# Substitutions in a nanobody against archaeal prefoldin subunit alpha

The target was the alpha subunit of archaeal prefoldin, a chaperone that captures unfolded proteins. The binder was a 120-residue nanobody, numbered sequentially along its chain rather than by an antibody scheme.

Target sequence: MGMSEDEMRKLAYEMSFYRSQAAEMERQNAMVQQLLEENSATTKALESLGGISKETMFSVGSGVFIKGKATDEKRVLVEIGSHIIAEKTVEEAKALLAEKKKELSKAAAELSASMAEASRRMGDVEARAAALQK

Starting nanobody: QVQLQESGGGLVQPGGSLRLSCTASESIDDLYAMGWYRQISGKERELVARINLKSDSTDYSDSVKGRFTITRDNTKNTVYLQMNSLKRGDTAVYYCNAQRKVEPVYLSIWGQGTQVTVSS

Backbone model:
């Protein structure tokens, strides 16, 4: 019985490990999905920019808005890393967003595959545990 | 998706040496970091050694500094852990880990683990 108890303990640690991995992957997947949603919303906003001749509202955060108009509907400012801001055409900004979307979509696919593998490994642990208790 | 294959575990006497290998199914040039974690029975998983694949900087837990060395071979898509002066307390399942970075997200990939047993 000591060998069987020891093996069951090892399987319990293995299960705990896979559950921890799955939980972390779920958290990262939520972050990736949020970034994809932000990417989509920004792309749509840029596509709508070339019709803004009228007063509209711009969010400045925390539910506060100011009224204004876009003064330049063809050029935008983009943060390109390390707090560096560059002026880009709307087309250039959309291309950057599209490239980031491809990277995020690849990350989502990799997460999905890893989560499926973790589920398979947990199923294997459960089957091995069941076999020991027979 | 990237898969990791560990090898090199086994039984060794105290004071002995082992070399673990972890081979990635894709080029490690595309990865942010690789390393080794271990799970000692009854404890949470802990970092053993890690190499940043962009800068070559390394990180070791205090319990293995001076005894273990992590290295890489990009031509074989492999990372090695040389374990010298092994102690009974080093007995654990050793897991390879790899990370991909898609700012600001890090994607972790784990191997299945290899048993290292230090016993007389």
């Amino acid at each position: 019985m000591g060998m069987s108890e020891d093996e069951m303990r090892k399987l319990a640690y293995e299960m705990s490990f896979y559950r921890s991995q799955a939980a972390e992957m779920e958290r990262q997947n939520a972050m990736v999905q949020q970034l994809l949603e932000e990417n989509s919303a920004t792309t749509k906003a840029l596509e709508s920019l070339g019709g803004i001749s009228k007063e509209t509202m711009f969010s400045v955060g925390s539910g506060v808005f100011i009224k204004g108009k876009a003064t330049d509907e063809k050029r935008v400012l983009v943060e390109i890393g390390s707090h560096i801001i560059a002026e880009k055409t709307v087309e250039e900004a959309k291309a950057l967003l599209a490239e980031k979307k491809k990277e995020l979509s690849k990350a989502a696919a990799e997460l999905s595959a890893s989560m499926a593998e973790a589920s398979r490994r947990m199923g294997d642990v459960e089957a091995r545990a069941a076999a020991l208790q027979k | 998706q990237v898969q990791l294959q560990e090898s090199g575990g086994g039984l060794v006497q105290p004071g002995g040496s082992l070399r673990l290998s972890c081979t990635a199914s894709e080029s490690i040039d595309d990865l942010y970091a690789m390393g080794w974690y271990r799970q000692i029975s009854g404890k949470e998983r802990e970092l053993v050694a890690r190499i940043n694949l962009k800068s070559d900087s390394t990180d070791y837990s205090d319990s293995v500094k001076g005894r273990f060395t992590i290295t890489r071979d990009n031509t074989k898509n492999t990372v090695y852990l040389q374990m010298n002066s092994l102690k009974r307390g080093d007995t654990a399942v050793y897991y390879c880990n790899a990370q991909r970075k898609v700012e600001p997200v890090y994607l972790s990939i784990w191997g299945q683990g290899t048993q290292v047993t230090v016993s007389s």

The site lay on the target's helices. The binder's CDR3 loop met target Q28, M31 and V32 in one stretch and target K100 to L111 in another, while its framework reached target residues including Y13, F17 and Q21.

All structures and binding outcomes here were computed, and none came from a laboratory test. Each step modified the running best, initially the starting nanobody. Substitutions always refer to the binder, and target residues are labelled as such.

## Step 1: R100S, E103L, V105A and Y106F

Binder R100 formed a salt bridge with target E110, and binder V105 rested against target Q28, M31 and V32. Binder E103 and Y106 made backbone hydrogen bonds with target K100 and Q28, respectively.

Against the running best, this variant lost heavily on predicted affinity. It could not be placed reliably on the target. Losing the salt bridge and shrinking the valine may both have contributed.

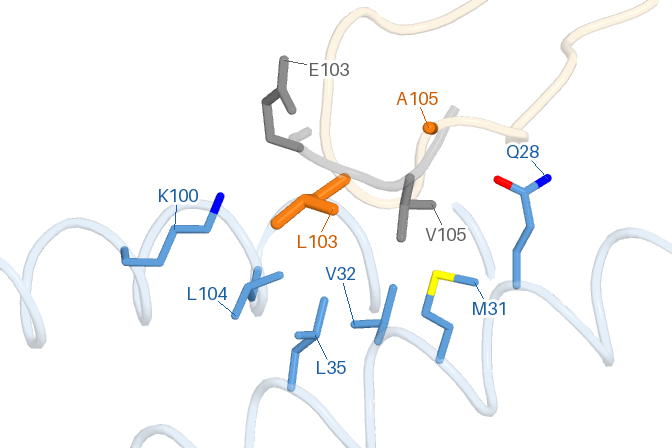
E103L and V105A overlaid on the earlier pose near target M31, V32 and K100, with old side chains gray, new ones orange and target residues blue. Throughout, dashed lines are the polar contacts of just the one model drawn; the text follows the consensus of the predictions, so the two can differ.

## Step 2: Y106G and L107M

Binder Y106 had its backbone hydrogen bond with target Q28, and binder L107 lay against target A107 and L111.

Once these substitutions were made, the modelled interaction was severely undermined, and the binding mode became uncertain. Glycine frees the backbone and methionine is more flexible than leucine, so the pair may have loosened the loop.

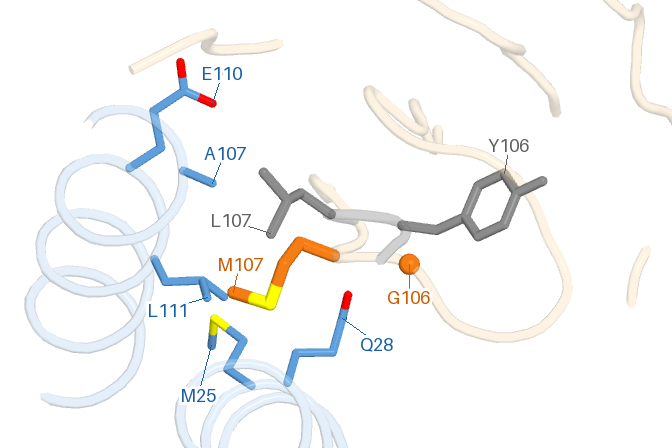
L107M and Y106G overlaid on the earlier pose near target Q28, A107 and L111.

## Step 3: R100E, E103R, P104L and L107W

Binder R100 paired with target E110, and binder E103 bonded to target K100. Binder P104 touched target M31, while binder L107 covered target A107 and L111.

Relative to the running best, the set made the predicted interaction much weaker, with no dependable pose. Both charge reversals would put like charges together, and tryptophan may have been too bulky, but these effects could not be separated.

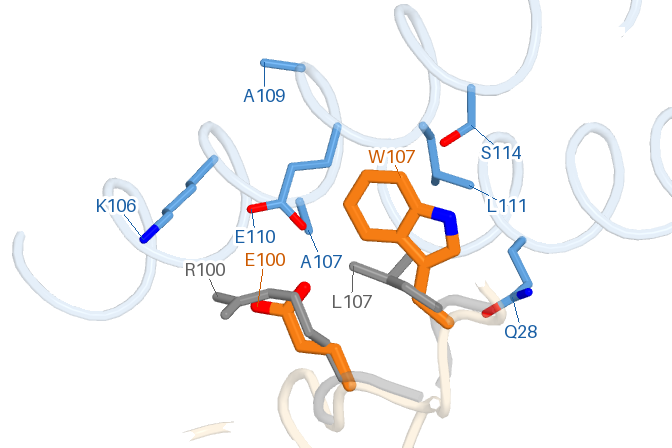
L107W and R100E overlaid on the earlier pose near target K106, E110 and L111.

## Step 4: E103L and V105I

Binder E103 made the backbone hydrogen bond with target K100, and binder V105 sat against target Q28, M31 and V32.

With these substitutions, the complex was expected to form about as readily as before, and the running best stayed. Both new residues only grazed those partners. The tie suggested that the glutamate was dispensable and that extra hydrophobic bulk here offered no net gain.

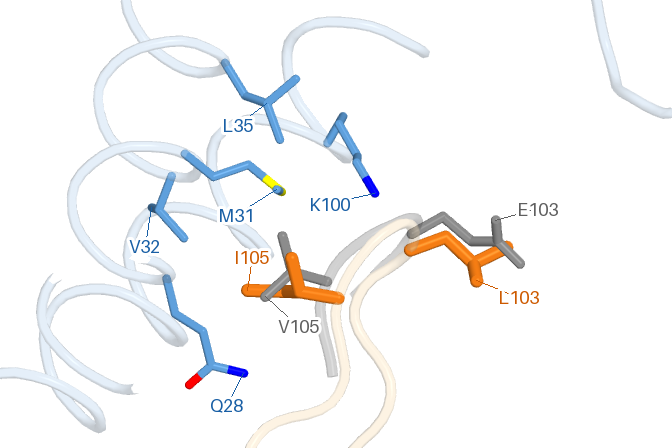
V105I and E103L beside target Q28, M31, V32 and K100.

## Step 5: R100Y, V102P, E103T and Y106R

Binder R100 held target E110, and binder V102 nestled against target E103 and A107. Binder E103 and Y106 supplied the backbone bonds to target K100 and Q28.

Relative to the running best, these changes seemed to strongly disfavor complex formation in the prediction. No clear arrangement emerged. Tyrosine cannot form the salt bridge, and proline may have bent the loop unfavorably.

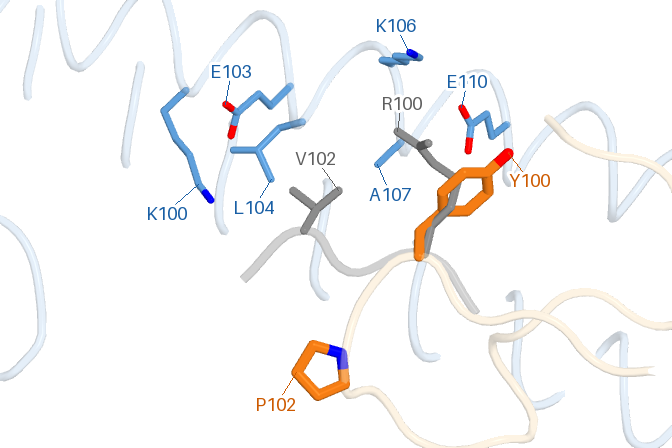
V102P and R100Y overlaid on the earlier pose near target E103, A107 and E110.

## Step 6: R100G, Y106Q, L107V and S108Y

Binder R100 engaged target E110, binder Y106 engaged target Q28, and binder L107 touched target A107 and L111. Binder S108 had no steady partner.

Against the running best, the variant lost by a wide margin on computed affinity, and its position on the target was unresolved. Removing the arginine side chain and replacing a small serine with a ring were both plausible causes.

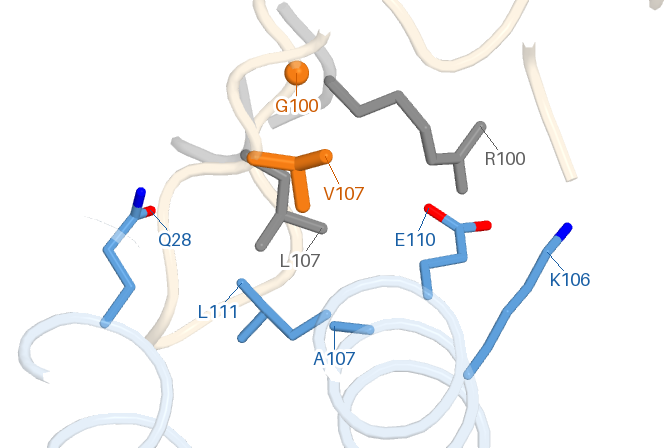
L107V and R100G overlaid on the earlier pose near target A107, E110 and L111.

## Step 7: E103Q and P104T

Binder E103 was tied to target K100 by a backbone hydrogen bond, and binder P104 leaned on target M31.

Once both substitutions were made, the predicted interaction was greatly strengthened, and this design became the running best. Binder Q103 hydrogen-bonded to target E103 and the backbone of target K100, and packed against target K100 and L104. Binder T104 only brushed target L35.

The pose shifted too. Binder S41 gained packing and a hydrogen bond with target Y13, and binder R45 bonded to target S20. Binder R100 no longer sat close to the like-charged target K106, while binder V105 lost target Q28 and binder G111 lost target R121.

Unlike glutamate, glutamine is neutral and can donate hydrogen bonds, which plausibly suited the nearby acid and backbone. Removing proline may also have let the loop settle, so neither substitution could take sole credit.

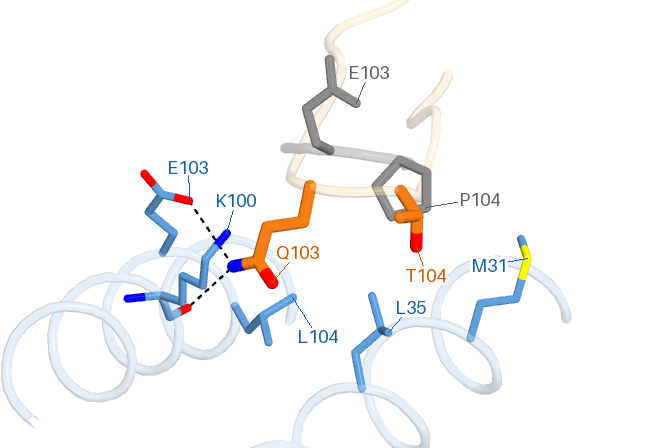
E103Q and P104T beside target M31, L35, K100, E103 and L104.

## Step 8: R100T and Q103S

Binder R100 retained its salt bridge with target E110, and binder Q103 engaged target K100, E103 and L104.

Relative to the running best, the pair made the modelled interaction far weaker and left no trustworthy pose. Both replacements were polar, but probably too short to reach the same partners.

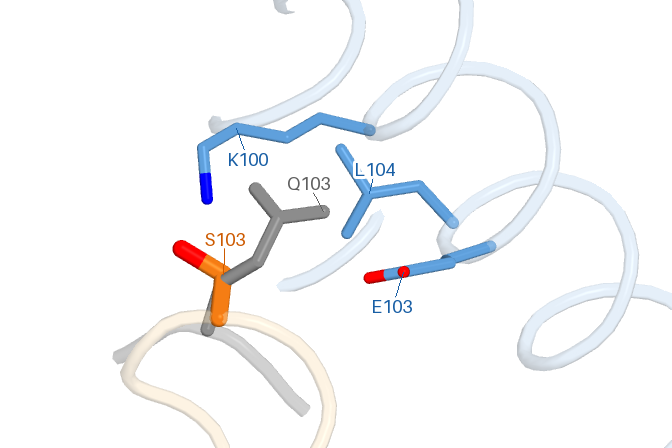
Q103S beside target K100, E103 and L104.

## Step 9: Q103M, T104A, L107F and S108G

Binder Q103 bonded to target K100 and E103, and binder T104 skimmed target L35. In the shifted pose, binder L107 rested on target Q28 and binder S108 hydrogen-bonded to target E24.

With these substitutions, the complex was expected to form much less readily, and its geometry was uncertain. Methionine and glycine lack the polar side-chain groups of the residues they replaced, which may have cost anchors on both target stretches.

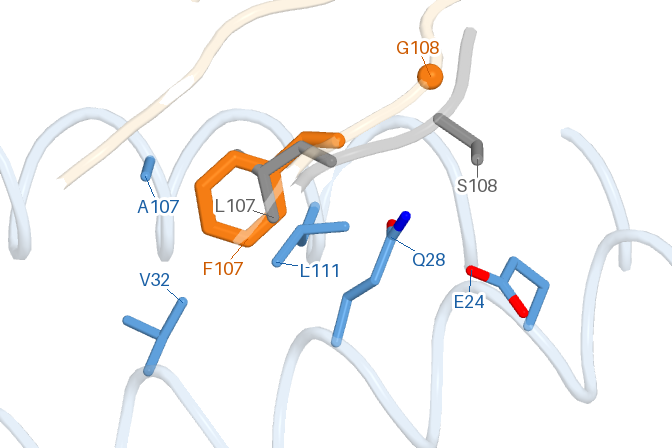
L107F and S108G beside target E24, Q28, A107 and L111.

## Step 10: R100S, Q103W, L107H and S108Y

Binder R100 paired with target E110, and binder Q103 fitted against target K100, E103 and L104. Binder L107 and S108 met target Q28 and E24, respectively.

Relative to the running best, the set seemed to sharply disfavor modelled complex formation. The binder had no reliable placement. The new rings may have crowded the helices, compounding the loss of the salt bridge.

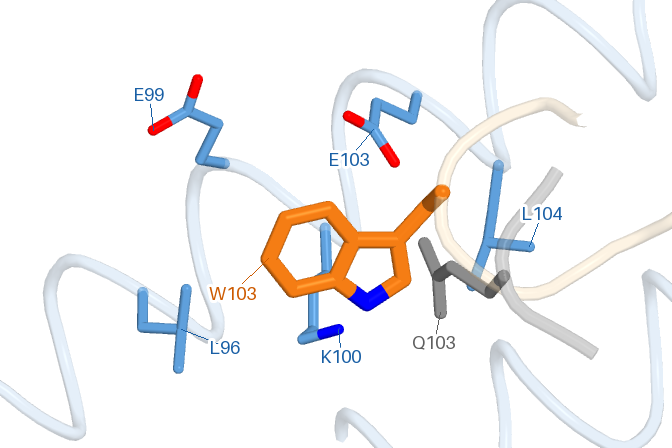
Q103W overlaid on the earlier pose near target K100, E103 and L104.

## Step 11: Q103K and T104I

Binder Q103 made its hydrogen bonds with target K100 and E103, while binder T104 had little contact beyond a light touch on target L35.

Against the running best, this variant lost badly on predicted affinity and gave no convincing pose. Lysine might have paired with target E103, but it would also have brought positive charge near target K100. The isoleucine's share was unknown.

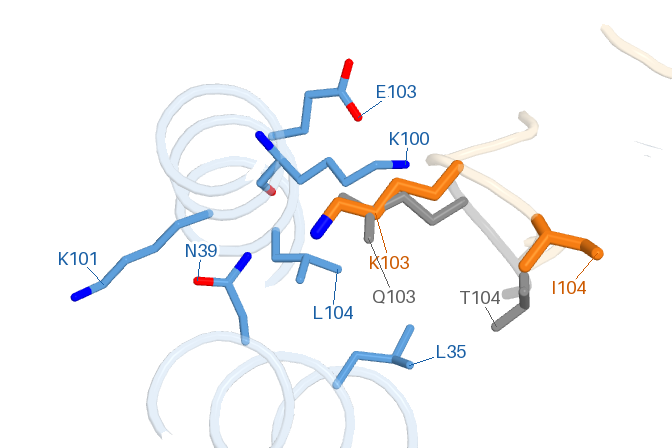
Q103K and T104I overlaid on the earlier pose near target L35, K100 and E103.

## Step 12: Q103V and T104V

Binder Q103 both packed and hydrogen-bonded around target K100, and binder T104 sat at the edge of target L35.

Once the valines were introduced, the computed interaction was seriously undermined, with no well-defined complex. Valine roughly preserves threonine's shape but has neither glutamine's reach nor either residue's polarity. Lost hydrogen bonding was therefore a likely explanation.

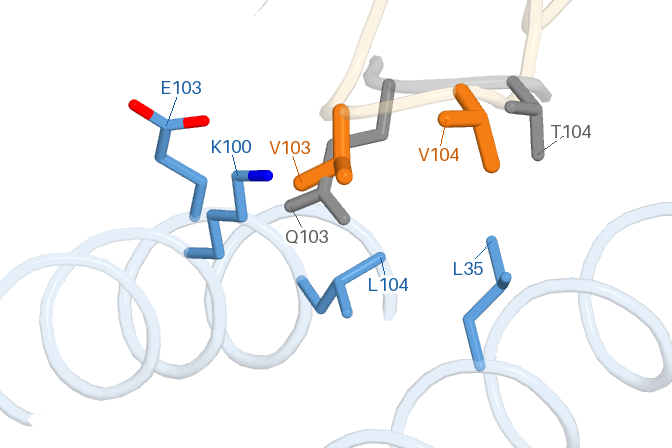
Q103V and T104V beside target L35, K100, E103 and L104.

## Step 13: D30N, T58I, L107I and S108T

Binder D30 in CDR1 and T58 in CDR2 had no steady target contacts. Binder L107 lay on target Q28, and binder S108 bonded to target E24.

Relative to the running best, these substitutions made the predicted interaction stronger, and all were carried forward. Binder I107 packed against target L111. Binder T108 hydrogen-bonded to target E24 and Q28 and also packed against that glutamate. Binder N30 and I58 still had no steady partners, and binder S41 lost target Y13.

Isoleucine apparently found a more suitable hydrophobic neighbor, while threonine kept the hydroxyl and added a methyl group for packing. Neither was tested alone, and indirect effects from the other two changes remained possible.

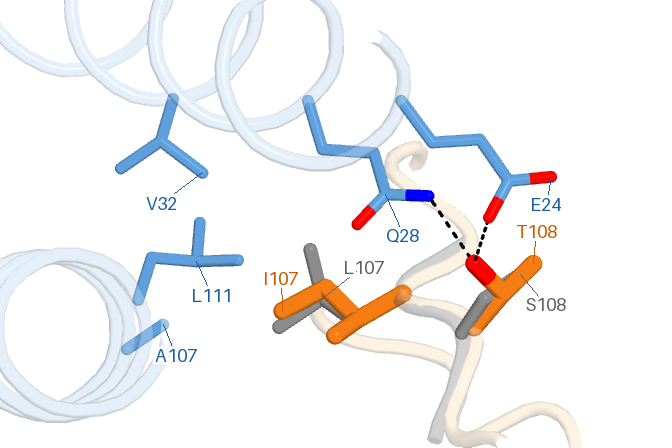
L107I and S108T beside target E24, Q28 and L111.

## Step 14: R100I, Y106E, I107D and T108V

Binder R100 bridged to target E110, and binder Y106 now scarcely met target Q28. Binder I107 touched target L111, and binder T108 bonded to target E24 and Q28.

With these changes, the complex was expected to form far less readily, and no credible pose was found. The set removed the arginine's charge and the threonine's hydroxyl and put an acid where a hydrophobic contact had been. Any of these could have hurt.

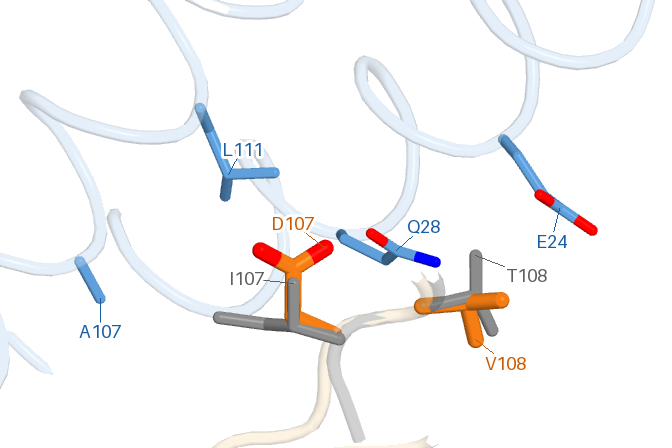
I107D and T108V overlaid on the earlier pose near target E24, Q28 and L111.

## Step 15: R100P, T104I, V105L and T108A

Binder R100 and T108 held target E110 and target E24 and Q28, respectively. Binder T104 grazed target L35, and binder V105 packed among target M31, V32 and L35.

Relative to the running best, the set seemed to markedly disfavor complex formation in the model, leaving the binding mode undetermined. Proline and alanine would remove polar anchors, so the result said little about leucine at binder position 105.

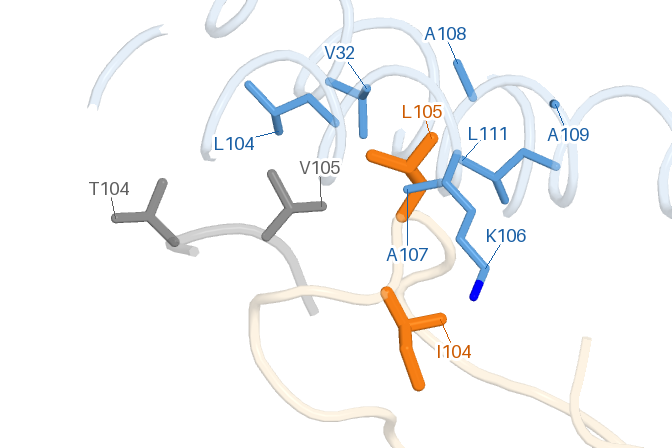
V105L and T104I overlaid on the earlier pose near target V32, L104 and L111.

## Step 16: R100K, V102F, Q103L and I107V

Binder R100 formed the salt bridge with target E110, and binder V102 touched target E103 and A107. Binder Q103 bonded to target K100 and E103, and binder I107 met target L111.

Against the running best, the variant lost substantially on predicted affinity. Binder K100 hardly reached target E110, and binder L103 packed against target K100 and E103 without hydrogen bonds. Binder F102 spread over target K106, A107 and E110, while binder V107 touched target A107 and L111. Binder V2 and Y106 gained backbone bonds with target E110 and Q28, respectively, and binder Q112 met target R121.

These additions apparently could not replace the salt bridge and the glutamine's bonds. Leucine at binder position 103 had been tolerated in step 4, but there it replaced glutamate, in a design without those bonds to lose.

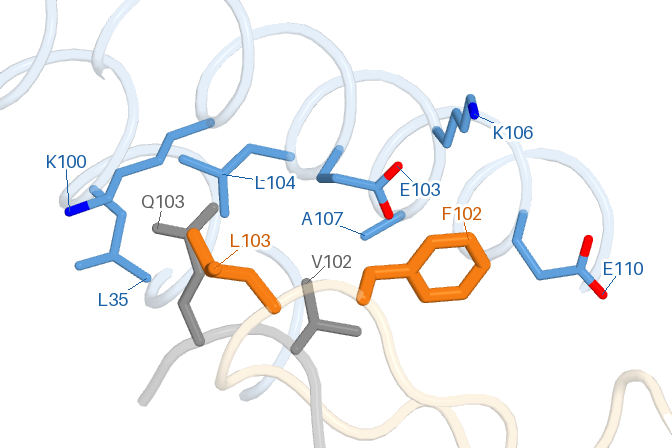
Q103L and V102F beside target K100, E103, K106, A107 and E110.

## The final design

The overall best came from step 13 and carried D30N, T58I, E103Q, P104T, L107I and S108T. It was predicted to bind far better than the start, with a confidently modelled interface.

Final nanobody: QVQLQESGGGLVQPGGSLRLSCTASESIDNLYAMGWYRQISGKERELVARINLKSDSIDYSDSVKGRFTITRDNTKNTVYLQMNSLKRGDTAVYYCNAQRKVQTVYITIWGQGTQVTVSS

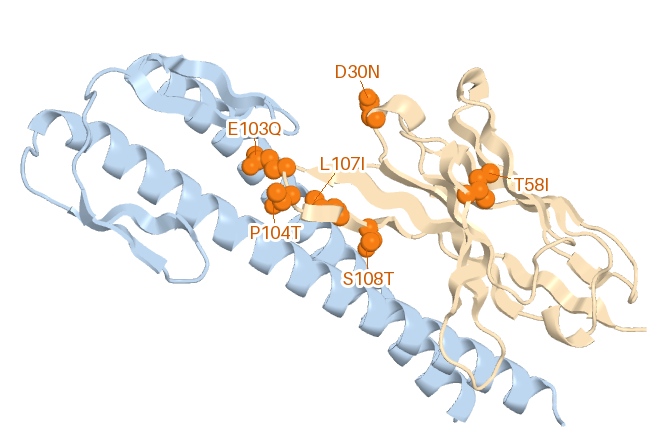
The whole final complex, with the target pale blue, the binder pale orange and side chains differing from the start as orange spheres.

## What this target wants from a binder

The predictions favored polar anchors alongside compact hydrophobic side chains. The anchors were arginine at binder position 100 for target E110, glutamine at 103 for target K100, E103 and L104, and threonine at 108 for target E24 and Q28. The hydrophobic contacts came from binder V102 against target E103 and A107, binder V105 against target M31, V32 and L35, and binder I107 against target L111.

The framework also carried part of the modelled interface. Binder R45, Y95 and W110 packed against target F17, with the tryptophan also touching target Q21 and bonding to target E24. Binder Q39 engaged target Y13. None of these binder residues was varied.

The predictions argued against replacing binder R100, even with lysine, or giving up binder Q103 and T104. They also disfavored designs with rings at binder positions 102, 107 or 108, an acid at 107, or no hydroxyl at 108. Every variant replacing binder Y106 fared much worse, although its slight final contact did not explain why. Because substitutions always came in groups, these preferences were best supported in combination.